# Side-chain edits in a nanobody against maleylpyruvate isomerase

Target, maleylpyruvate isomerase: MSVRDWMDRGTGLFLAAVDGMGDDALDGPTPLPGWTRRHLVAHVHYNAEALRRLVHWAATGQERRMYESADQRAAEIESGARLHPSELRALVHGSARALAADLDALPERAWSHRVVTAQGRTVPAAEIPWMRTREVTVHAVDLDAGVGFGDLPEEVNAALAAEAAGKHAAGGAAAVLAAWLTGRSTEAPDLGPWL

Starting nanobody, numbered sequentially rather than by an antibody scheme: QLQLVESGGGLVQAGGSMRLSCAASGFILDYEMGWHRQAPGKQRELVAKILRFHTFYDDSVKGRFTISRDNTKNTVYLQMNSLKVEDTAVYYCAANRDWSTDEFDYWGQGTQVTVSS

All structures and binding outcomes described here were computed, and none was measured.

## L51V

Under L51V, the predicted affinity of the nanobody moved downward. In the starting design, L51 in CDR2 lay against the target's P124, a strand residue whose ring offers a small nonpolar surface. Valine is a carbon shorter and may have fallen short of that ring, although the variant had no reliable pose in which to check. The start remained the working design.

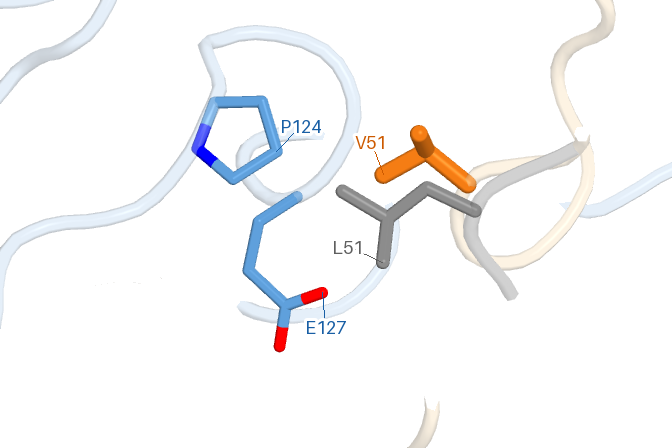
L51V, with the old side chain in gray, the new one in orange, and target residues P124 and E127 in blue. Only one of the repeated predictions is pictured each time, with dashes for its possible hydrogen bonds; the text counts only contacts that most of the models share.

## F53L

If F53L were adopted, the model indicated, binding would be weaker than in the working design. F53, also in CDR2, rested on a hydrophobic patch formed by the target's helical residues V3, W6 and W130. The leucine design could not be placed with confidence and was dropped. Leucine is hydrophobic too, so the size and flat face of the ring probably mattered.

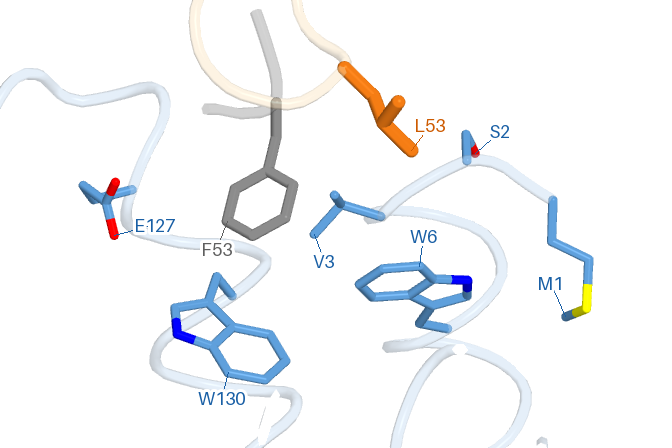
F53L with nearby target residues, including V3, W6, E127 and W130.

## K49Q

K49Q: essentially no change in predicted binding. The CDR2 lysine only grazed the target's S112, and glutamine made similarly glancing contact with S112 and R114. Elsewhere, the binder's T101 lost its backbone hydrogen bond to target R114, at no evident net cost. The positive charge at position 49 seemed dispensable in this background, but the edit offered no advantage and was not kept.

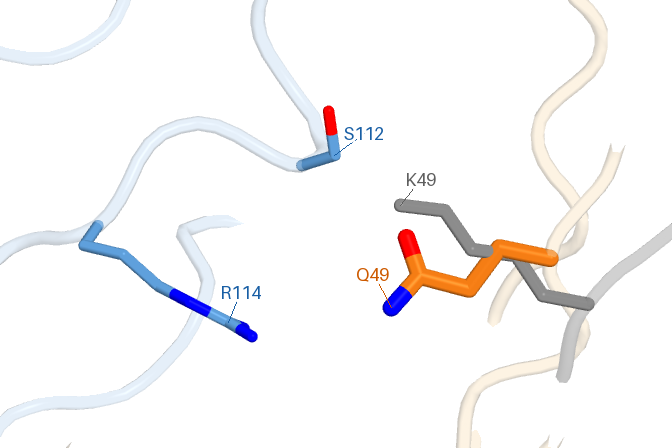
K49Q beside target residues S112 and R114.

## W99V

Under W99V, the computed affinity fell. W99 in CDR3 had made a backbone hydrogen bond to the target's R114 while lying across V123, P124 and E127. Valine can in principle make the same backbone bond, but it cannot cover the surface that an indole does. That lost coverage was the likely cause, though no trustworthy pose emerged. Tryptophan stayed.

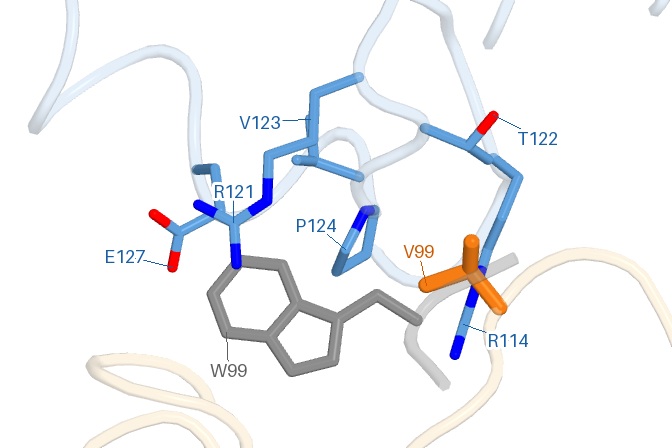
W99V laid onto the earlier design's pose, with target residues including R114, V123, P124 and E127.

## L51I

If L51I went ahead, the working design was expected to be the better binder of the two, so leucine was retained. The isoleucine design gave no dependable pose, leaving the fate of the contact with target P124 unknown. Isoleucine matches leucine in volume but, like valine, branches at the beta carbon. Together these edits suggested that shape counted here as well as hydrophobicity.

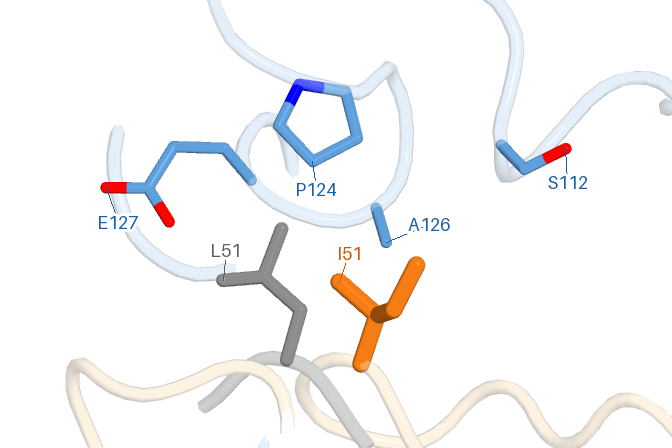
L51I near target residues S112, P124, A126 and E127.

## D102E

D102E: a better binder in the prediction. The CDR3 aspartate had only brushed the target's R114, and glutamate lightly touched both S112 and R114. An extra methylene may have let the carboxylate sit more comfortably near the positively charged arginine, but such faint contacts did not fully explain the gain. The D102E variant became the working design.

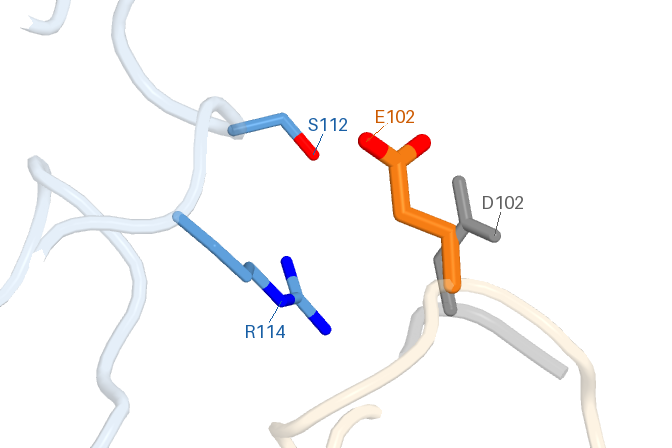
D102E alongside target residues S112 and R114.

## R52L

Under R52L, the modelled affinity dropped steeply. R52 in CDR2 had formed salt bridges with the target's E127 and E163, both on helices. Leucine has neither the charge nor the reach to pair with those carboxylates, which plausibly explained why the model found no convincing complex. The edit was discarded.

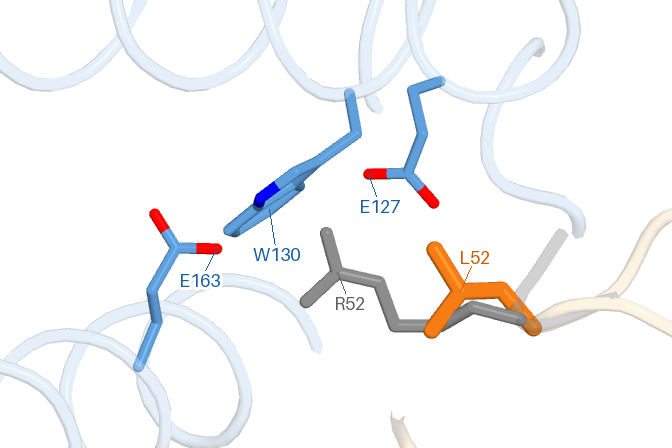
R52L superimposed on the earlier design's pose, with target residues E127, W130 and E163.

## F53L in the D102E background

If F53L were added to D102E, the working design would be by far the better binder, according to the prediction. Here the phenylalanine contacted the target's E127 as well as V3, W6 and W130, and the leucine design again lacked a reliable pose. The gain in CDR3 evidently did not make the ring expendable, and F53 was kept.

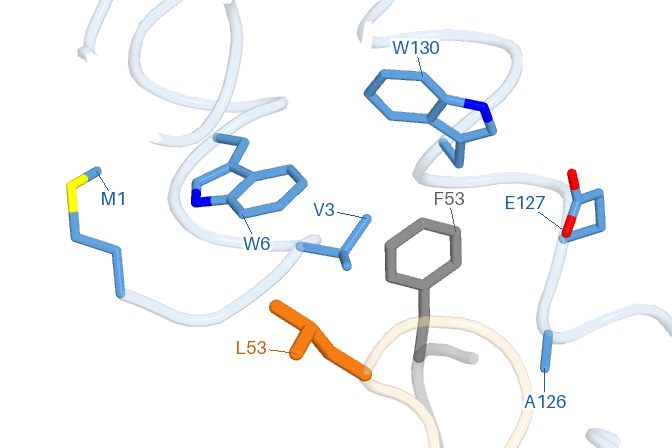
F53L in the D102E background, among target residues including V3, W6, E127 and W130.

## F53V

F53V: a much worse binder by computation. Valine is smaller still than leucine and would be expected to leave much of the target's V3, W6 and W130 patch uncovered. That remained an inference, because the variant's placement was uncertain. The working design was unchanged.

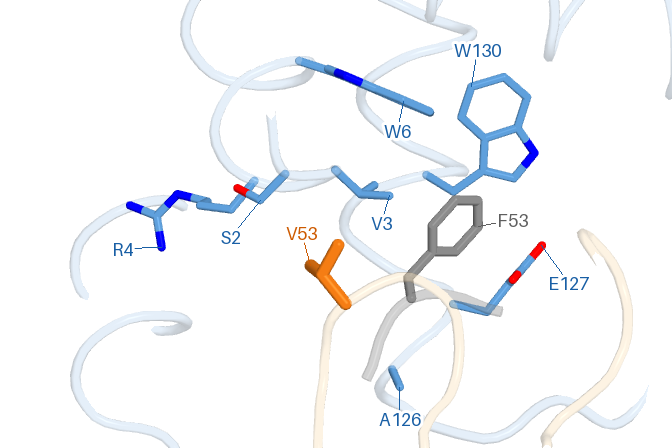
F53V and surrounding target residues, including V3, W6, E127 and W130.

## F53G

Under F53G, predicted affinity fell sharply, and the edit was set aside. Glycine removed the entire side chain that had met the target's V3, W6, E127 and W130, and no credible pose was obtained. Besides giving up that packing, it may have made CDR2 more flexible and so more costly to order on binding.

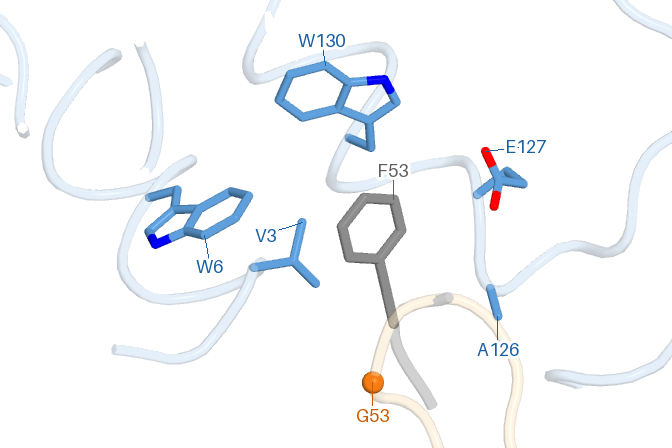
F53G laid onto the earlier design's pose, with target residues V3, W6, A126, E127 and W130.

## R52H

If R52H went in, the model indicated, the working design would be much the stronger binder. Histidine is polar, but it is short and mostly uncharged near neutral pH, making it a poor partner for the target's E127 and E163. Like leucine, it yielded no well-defined complex. Both results pointed to a need for a long, positively charged side chain, and arginine stayed.

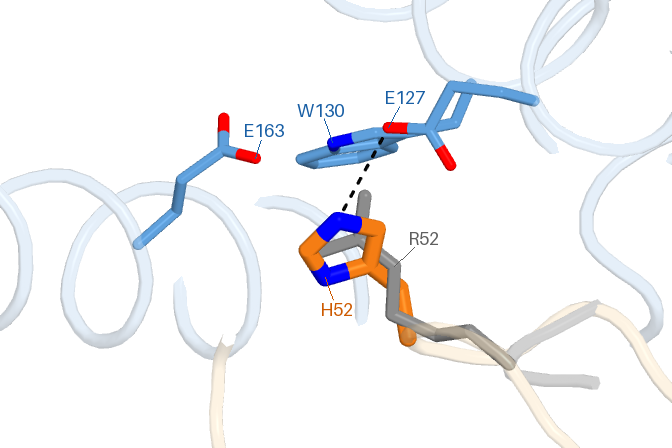
R52H with target residues E127, W130 and E163.

## F53Y

F53Y: a far weaker predicted binder. Tyrosine preserved the ring and added only a hydroxyl, yet the model could not settle on a pose. The hydrophobic patch around the target's W6 and W130 may have had no room or no hydrogen-bonding partner for that group. With leucine, valine and glycine also disfavored, the site appeared closely matched to phenylalanine, which was retained.

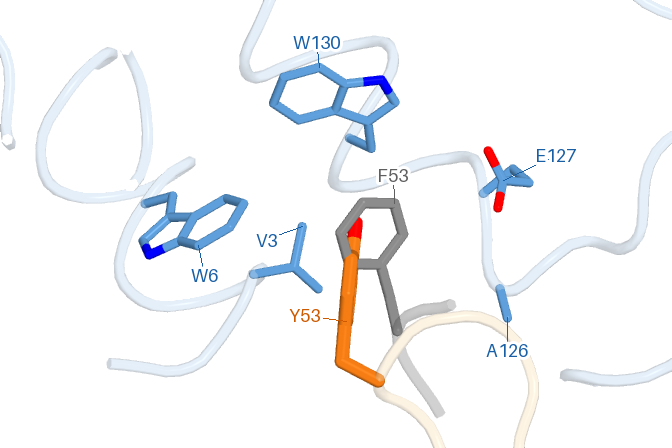
F53Y overlaid on the earlier design's pose, with target residues V3, W6, A126, E127 and W130.

## F56I

Under F56I, the predicted affinity rose substantially. F56 in CDR2 had only skimmed the target's E108, whereas isoleucine nestled against the helical residues E108, W111 and S112. The binder's neighboring Y57 also gained a backbone hydrogen bond to E108. A compact, branched side chain probably let this stretch of the nanobody settle against the helix in a way the ring had not. The working design became F56I/D102E.

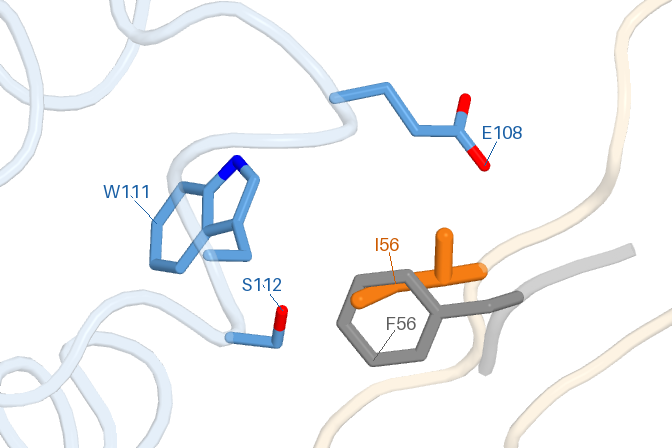
F56I next to target residues E108, W111 and S112.

## K49S

If K49S were adopted, computed binding would fall far below that of the working design, so lysine stayed. Its light contact with target S112 disappeared, and serine made no consistent contact of its own. The binder's S100 gained packing against target T122, while F53 lost its contact with target E127. These shifts hardly accounted for so large a loss. Since glutamine had been tolerated, albeit in an earlier background, length may have mattered more than charge.

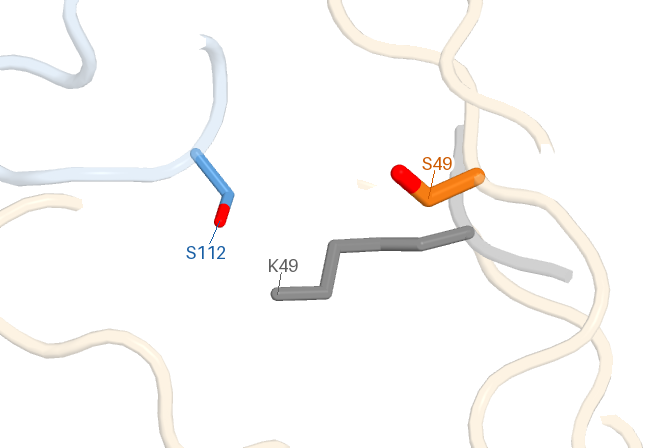
K49S with target residue S112.

## H54Y

H54Y: a worse binder in the model. The CDR2 histidine had sat against the target's W111 and A126. Tyrosine kept A126 but exchanged W111 for S112 and P124. The binder's Y57 also lost its backbone hydrogen bond to target E108, and its K49 came close to the like-charged target R114. The larger ring seemed to have nudged CDR2 out of position, and the edit was not carried forward.

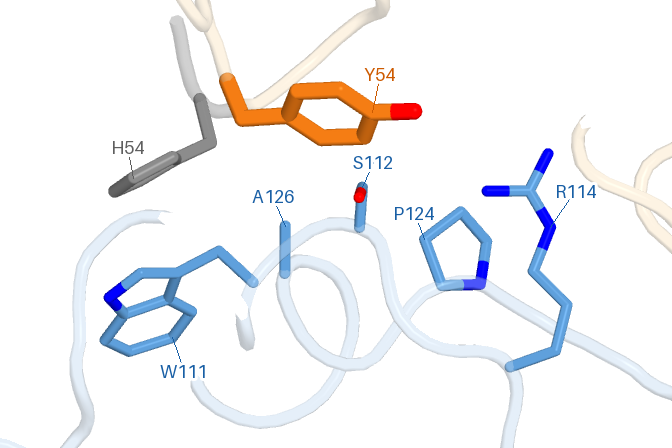
H54Y among target residues W111, S112, R114, P124 and A126.

## T101Y

Under T101Y, the expected affinity moved a long way down. This CDR3 position kept its backbone hydrogen bond to the target's R114, but its neighbors suffered: W99 came away from target V123 and E127, and E102 lost a hydrogen bond it had been making to target S112. Accommodating the bulky ring probably distorted the loop. Threonine remained in the working design.

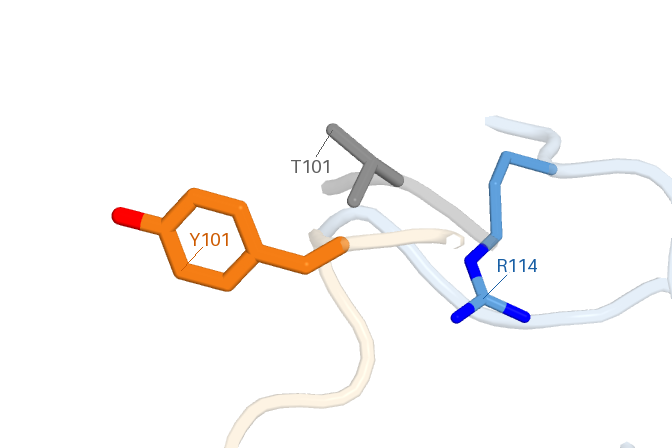
T101Y beside target residue R114.

## M33A

If M33A went ahead, the working design was predicted to be outperformed, and the edit was kept. Neither methionine nor alanine at this CDR1 position made sustained contact with the target, so the effect was presumably indirect. In CDR3, E102 gained packing against the target's H113 and a hydrogen bond to the backbone of R114, giving up its bond to S112. The binder's W99 lost contact with target E127. The smaller residue may have allowed CDR3 to reseat itself.

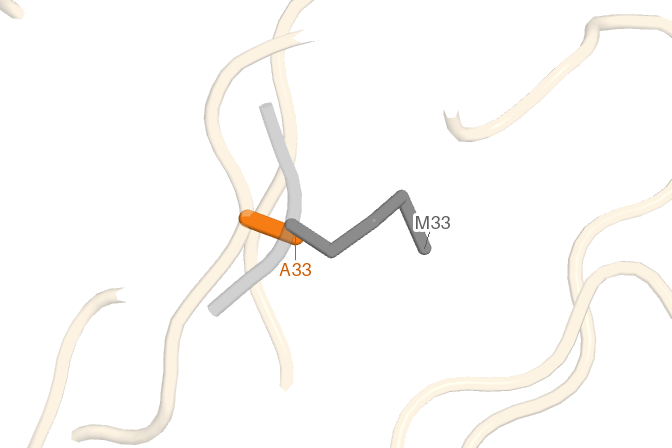
M33A, with no target residue close enough to be drawn.

## M33A/F56I/D102E

The highest-ranked design combined M33A/F56I/D102E. It was predicted to bind far better than the start, and its interface was modelled with confidence.

Final sequence: QLQLVESGGGLVQAGGSMRLSCAASGFILDYEAGWHRQAPGKQRELVAKILRFHTIYDDSVKGRFTISRDNTKNTVYLQMNSLKVEDTAVYYCAANRDWSTEEFDYWGQGTQVTVSS

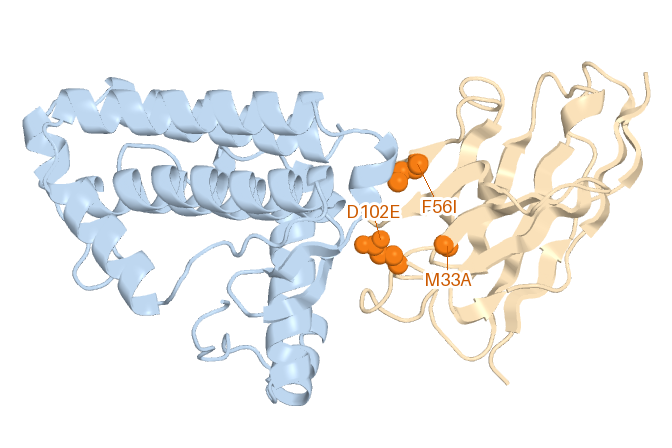
The whole final complex, with the target in pale blue, the binder in pale orange, and the side chains of M33A/F56I/D102E as orange spheres.

## What the predictions favored

CDR2 carried much of the modelled interface. The predictions favored arginine at 52 to pair with the target's E127 and E163, and phenylalanine at 53 to cover its V3, W6 and W130 patch. Around these, they preferred leucine at 51 against target P124, histidine at 54 against W111 and A126, and a compact isoleucine at 56 against E108 and S112. Target E108 was also held by the binder's Y57 backbone and a salt bridge from framework K62, neither of which was edited. Position 49 appeared to need a long polar side chain, and its lysine ended up hydrogen-bonded to target S112.

The other focus was the target's R114, which formed a salt bridge with the binder's E32 and backbone hydrogen bonds with W99 and T101. Here the predictions favored a broad tryptophan at 99 over target V123 and P124, glutamate rather than aspartate at 102, and a small alanine away from the contact surface at 33.

They disfavored removing the charge at 52, shrinking or hydroxylating the side chain at 53, beta branching at 51, short residues at 49 or 99, and tyrosine at 54 or 101. Added bulk was no guide to predicted binding, which seemed to depend on each side chain fitting its own patch while leaving its neighbors well placed.